# Tuning a nanobody against 5-formyltetrahydrofolate cyclo-ligase

The target, 5-formyltetrahydrofolate cyclo-ligase: MENDKITDVSIYIAGLQATYRPAPDARHTTHWFSTDEVYTAIKNLDPSASITKEQVFLAMIDAGFKFQNRPGASGCDFRWMLQERNQ

The starting nanobody, numbered sequentially along its chain: QVQLQESGGGLVQAGGSLRLSCTTSGFIDDNYAISWFRQAPGEEREFVGAILVLNGSTDYADSVKGRFTISRDNAKNTFYLQMNSLKTEDTAVYYCARSNTYSGSSGNIVWGQGTQVTVSS

Backbone model:
Amino acid sequence: MENDKITDVSIYIAGLQATYRPAPDARHTTHWFSTDEVYTAIKNLDPSASITKEQVFLAMIDAGFKFQNRPGASGCDFRWMLQERNQ
Amino acid sequence: QVQLQESGGGLVQAGGSLRLSCTTSGFIDDNYAISWFRQAPGEEREFVGAILVLNGSTDYADSVKGRFTISRDNAKNTFYLQMNSLKTEDTAVYYCARSNTYSGSSGNIVWGQGTQVTVSS
């Protein structure tokens, strides 16, 4: 039972939103994070988290972040568009 | 490793329509996108559009928005590029590609062989 608990990824995404808001487009994007980078950040904070990259992806969508091929890439380079909040 | 094969290319008059197919040799997992690229003679390969396997979300280059549509047929392991209102500048070899959506594009793209589309005036 305890080992099968699913960590609520939305808690970690809410923490991300304290620093970053969803960017509306590339021109407003201050940080381009891959899904792997978000996943790794969560595992660094909580190594015992039972999460998947799919759960991270869906939680980012639910939080309103946009996922787009980064402009200027010579191929596919899909990233989340984050805008650092004004302090 | 999955293999991709494009088909459906050919000669079409400007203003016409054509549907390209990209058939995969196996199942494409949710962590991938199927993308379309094109390359005209003497030019670099350019992004046309992509569909995310997980949720069907699409993204298109500005030059084709409103004219081209990407879709899939899950039963056939097949992805489509519907091209409407074709222009002579759409003439190119069209490629489909599979790319990992979680880790960015560096080194993980599987390319098809390409299919020629020629738009005559």

Every structure and outcome here is a computed prediction, with no laboratory measurement behind it.

## 1. N31F

The binder's Asn31, in CDR1, has no steady target contact. Does N31F enhance affinity, reduce it or leave it alone?

It greatly enhances predicted affinity, and this variant becomes the working design. Phe31 rests against the target's Glu54, Phe57 and Leu58, so its ring probably helps by covering a largely hydrophobic stretch of helix.

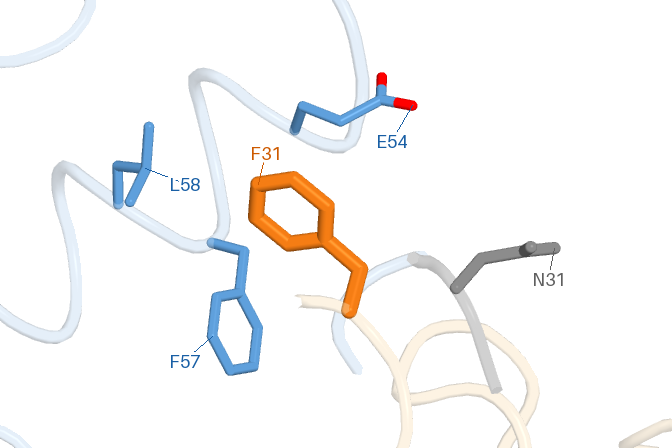
N31F, with the old side chain in gray, the new one in orange, and the target's Glu54, Phe57 and Leu58 in blue. Throughout, dashed lines are the polar contacts of just the one model drawn; the text follows the consensus of the predictions, so the two can differ.

## 2. L52F

Leu52, in CDR2, touches the target's Phe67. Is L52F enhancing, neutral or detrimental?

It is predicted to be detrimental. Phe52 reaches the target's Phe78 as well as Phe67, but CDR3 loses hydrogen bonds to the target's Thr35 and Glu54. The larger ring may nudge the binder out of position.

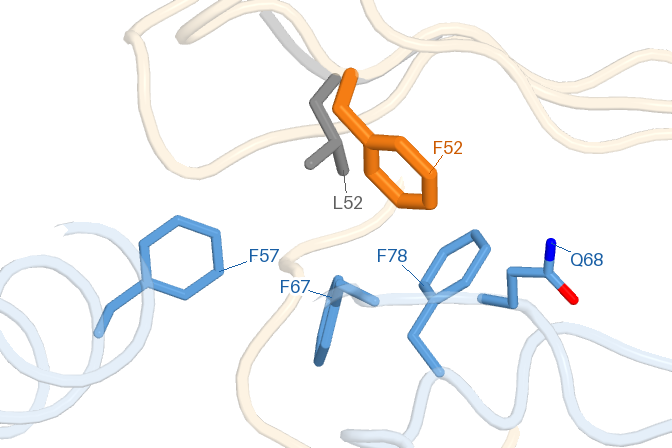
L52F beside the target's Phe57, Phe67, Gln68 and Phe78.

## 3. S35D

Ser35, in CDR1, grazes the target's Cys76 and Phe78. Does S35D damage the interface?

Yes, modelled binding suffers badly. Asp35 presses against Cys76, and the binder's Phe37 loses its contact there. Burying a charge beside nonpolar groups is probably costly.

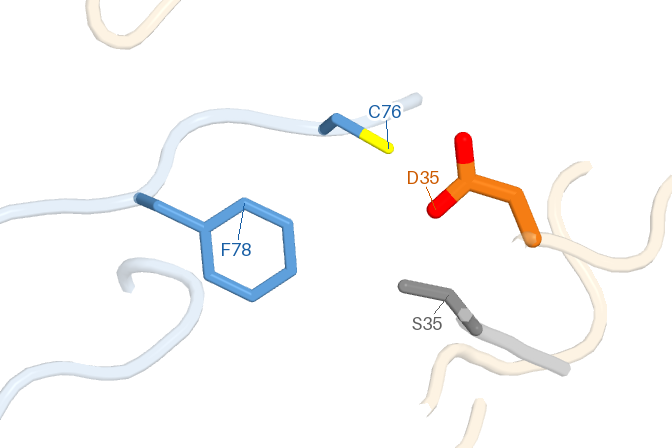
S35D near the target's Cys76 and Phe78.

## 4. S106L

Ser106, in CDR3, has no lasting partner on the target. Does S106L affect binding?

It seems to: predicted binding weakens. Leu106 only brushes the target's Cys76, while the binder's Ser105 loses its packing and backbone hydrogen bond with the target's Asp77. The leucine apparently disturbs the loop for little return.

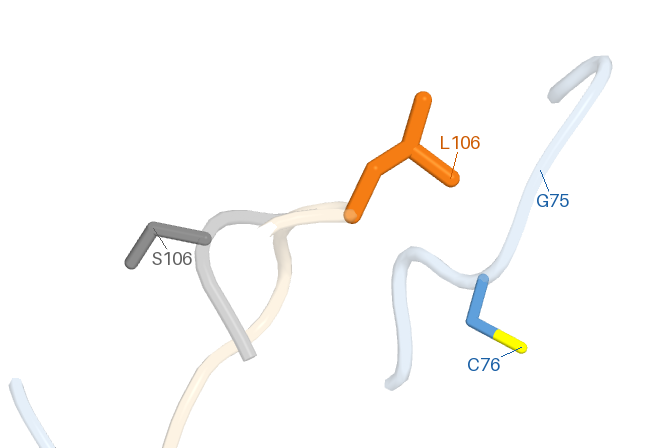
S106L near the target's Gly75 and Cys76, with the old binder laid onto the new pose.

## 5. L52S

The binder's Leu52 still lies against the target's Phe67. Does the L52S variant bind less well than the working design?

Yes, far less well in the prediction. Ser52 touches the target's Phe78 instead, and nearby contacts rearrange. A small polar side chain probably cannot cover this aromatic patch as leucine does.

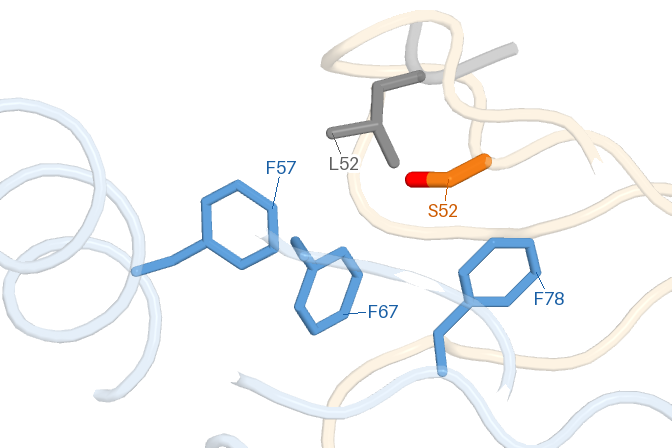
L52S with the target's Phe57, Phe67 and Phe78.

## 6. A33V

Ala33, in CDR1, sits against the target's Phe78. Is A33V affinity-enhancing, affinity-reducing or neutral?

It enhances computed affinity and joins the working design. Val33 keeps Phe78 and also reaches the target's Phe67, suggesting that its extra methyl groups fill spare room beside the two rings.

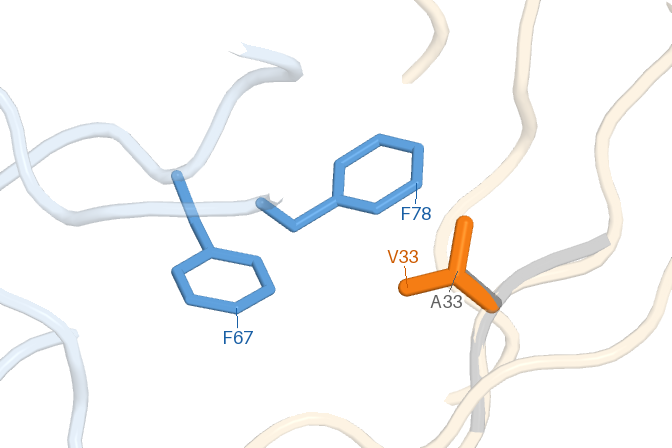
A33V beside the target's Phe67 and Phe78.

## 7. I109W

Ile109, in CDR3, contacts the target's Cys76. Would you class I109W as helpful, neutral or harmful?

It is very harmful to predicted affinity. Trp109 still meets Cys76, but the binder's Ser99 no longer does, and framework Phe37 loses the target's Ser74. The bulky indole may crowd this target loop.

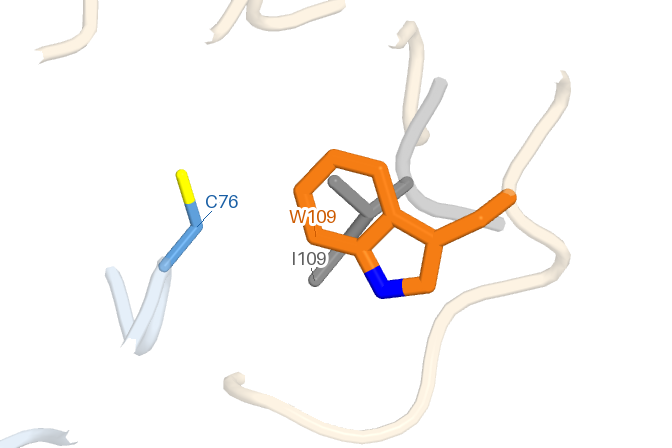
I109W next to the target's Cys76.

## 8. S35F

The binder's Ser35 makes only glancing contact with the target's Cys76 and Phe78. Does S35F harm the interface?

Yes, binding is expected to suffer greatly. Phe35 leans on Cys76, but the binder's Val33, Phe37 and Ser99 lose contact with the target's Phe67, Ser74 and Cys76, respectively. Since aspartate also fares badly, space here seems limited.

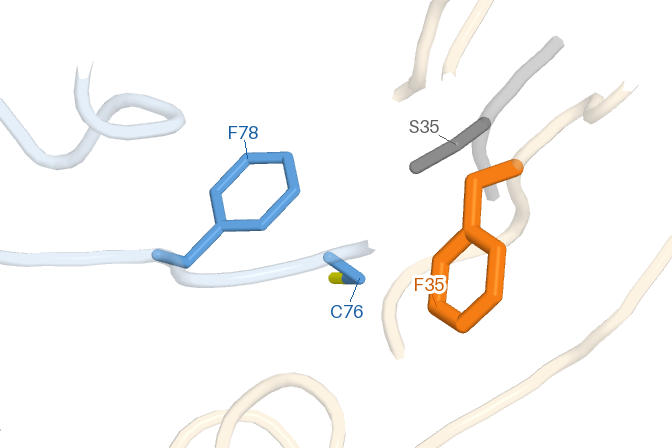
S35F with the target's Cys76 and Phe78.

## 9. L52K

In the working design, Leu52 now rests on the target's Phe57. Does L52K change how well the binder holds?

It appears to: modelled binding weakens sharply. Lys52 touches the target's Phe67 and hydrogen-bonds to its backbone, but the binder's Phe31 and Leu54 lose the target's Leu58. The bond probably cannot repay the cost of placing a charge among hydrophobic residues.

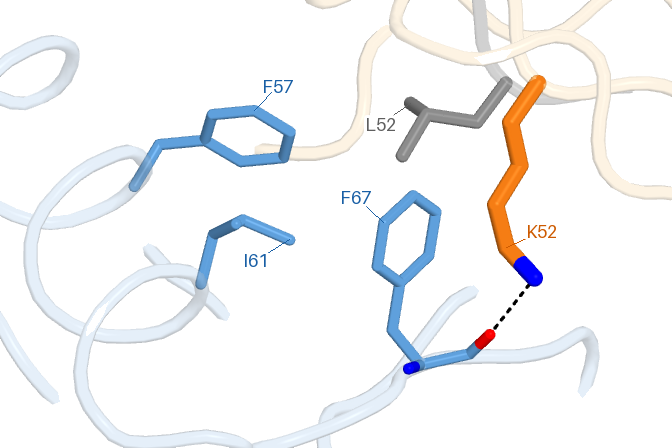
L52K near the target's Phe57, Ile61 and Phe67.

## 10. A50V

Ala50, in CDR2, touches the target's Phe78. Is the A50V variant a weaker binder than the working design?

Yes, it is predicted to be much weaker. Val50 keeps Phe78 without gaining a partner, and the binder's Phe37 loses the target's Ser74. Alanine may already fill the available space.

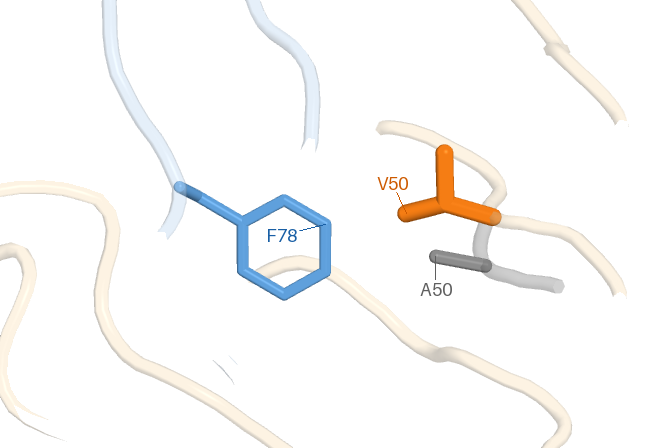
A50V beside the target's Phe78.

## 11. T101L

Thr101, in CDR3, lies against the target's Phe57 and Phe67 and makes a backbone hydrogen bond to its Thr35. Does T101L raise affinity, lower it or do neither?

It lowers predicted affinity steeply. Leu101 keeps all those interactions, and the binder's Ser103 even gains a hydrogen bond to the target's Asp36. The contacts do not explain this result.

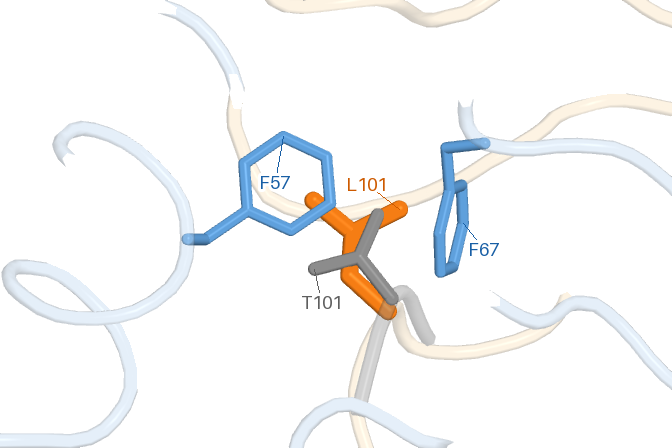
T101L with the target's Phe57 and Phe67.

## 12. F31S

The binder's Phe31 covers the target's Glu54, Phe57 and Leu58. Is F31S beneficial, neutral or detrimental?

It is strongly detrimental to computed affinity. Ser31 holds none of those contacts and the rest of the interface is unchanged, which points to the ring's own packing as what matters.

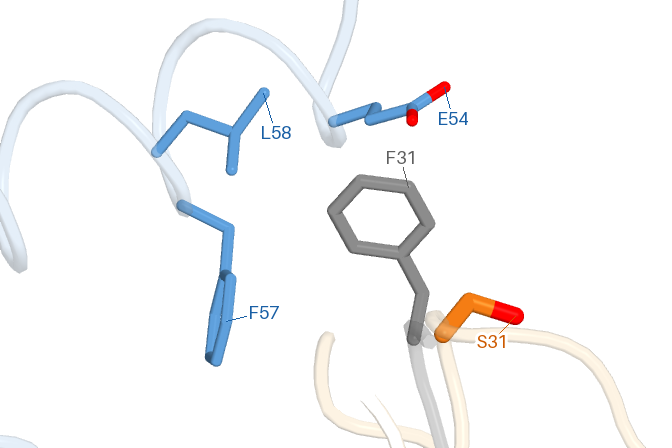
F31S near the target's Glu54, Phe57 and Leu58.

## 13. G104L

Gly104, in CDR3, skims the target's Ser34, Cys76, Asp77 and Phe78. Does G104L hurt the interface?

Yes, predicted binding suffers. Leu104 settles against Ser34, but the binder's Ser105 loses its packing and backbone hydrogen bond with Asp77. Glycine's small size or flexibility may let the loop lie close.

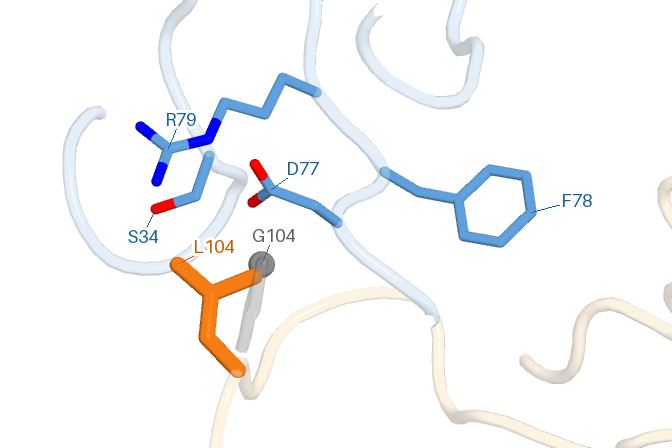
G104L with the target's Ser34, Asp77, Phe78 and Arg79.

## 14. F31H

Phe31 remains in the working design, against the target's Glu54, Phe57 and Leu58. Does F31H make a difference to binding?

It seems to: modelled binding weakens. His31 finds no stable contact, and the binder's Val33 loses the target's Phe67. Histidine is aromatic but smaller and more polar, so a ring alone appears insufficient.

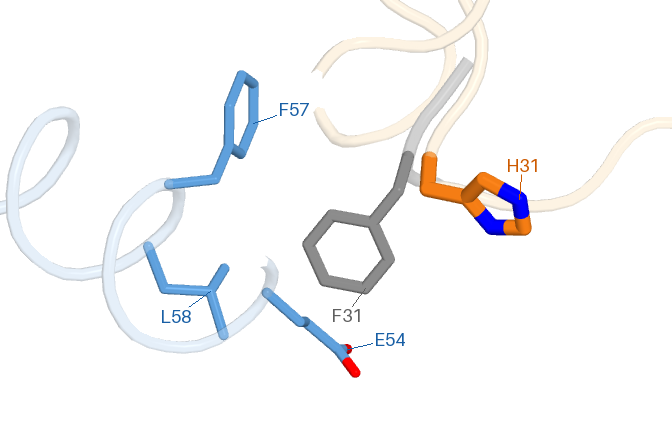
F31H beside the target's Glu54, Phe57 and Leu58.

## 15. N100R

Asn100, in CDR3, makes no consistent target contact. Does the N100R variant bind less well than the working design?

No, it is predicted to bind better, and the replacement is kept. Arg100 forms a salt bridge with the target's Glu54, and the binder's Leu54 gains the target's Ile61. CDR3 contacts also shift, with Ser105 releasing the target's Asp77. The new charge pair probably outweighs that loss.

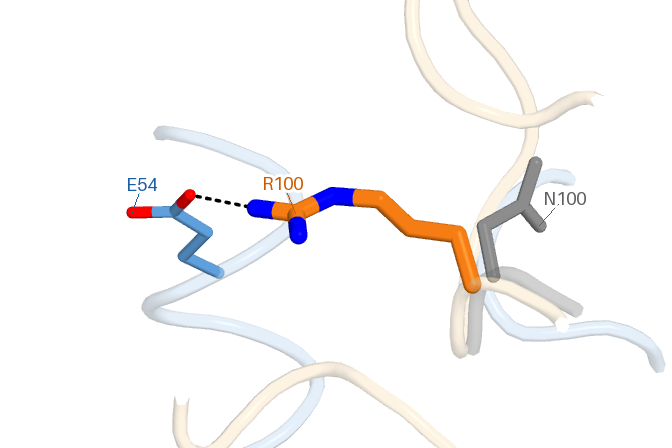
N100R next to the target's Glu54.

## 16. R100G

The binder's Arg100 pairs with the target's Glu54. Does R100G enhance, reduce or preserve affinity?

It reduces predicted affinity, so arginine stays. Gly100 has no steady contact, and the binder's Tyr102 loses its hydrogen bond to Glu54. Backbone hydrogen bonds form elsewhere in CDR3, but apparently do not make up for the salt bridge.

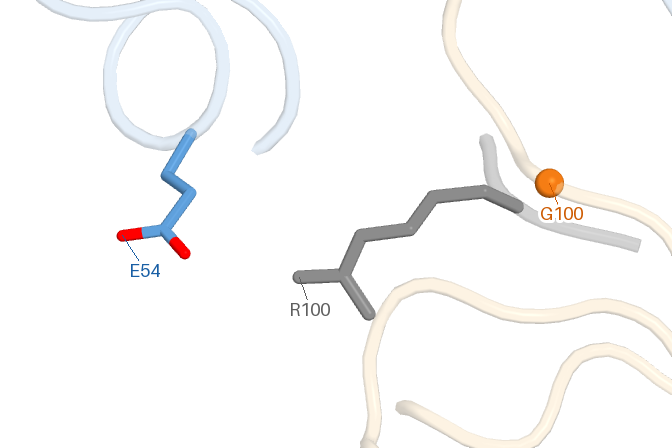
R100G near the target's Glu54.

## What the target wants

The best design overall carries N31F+A33V+N100R. It is predicted to bind far better than the start, with a confidently modelled interface.

Its sequence: QVQLQESGGGLVQAGGSLRLSCTTSGFIDDFYVISWFRQAPGEEREFVGAILVLNGSTDYADSVKGRFTISRDNAKNTFYLQMNSLKTEDTAVYYCARSRTYSGSSGNIVWGQGTQVTVSS

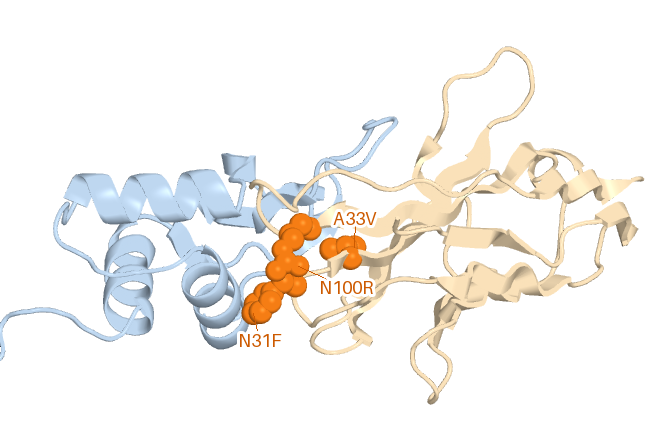
The final complex, with the target in pale blue, the binder in pale orange and the side chains changed by N31F+A33V+N100R as orange spheres.

The predictions favor closely fitted hydrophobic side chains over the target's Phe57, Leu58, Ile61, Phe67 and Phe78. On the binder, that means phenylalanine at 31, valine at 33, alanine at 50 and leucine at 52, with Leu54 alongside. Size is specific to each site: going from alanine to valine helps at 33 and costs heavily at 50.

In CDR3, they favor a long, positive arginine at 100 to pair with the target's Glu54, threonine over leucine at 101, and glycine at 104. The binder's Thr101, Tyr102 and Ser103 hydrogen-bond to the target's Thr35, Glu54 and Asp36, respectively. The target's loop from Ser74 to Cys76 is held by the binder's Phe37, Arg45, Ser99, Ile109 and Trp111, with a small serine preferred nearby at 35.

The predictions argue against polar or charged replacements at binder positions 31 and 52, aspartate at 35, and added bulk at 35, 50, 52, 101, 104, 106 and 109.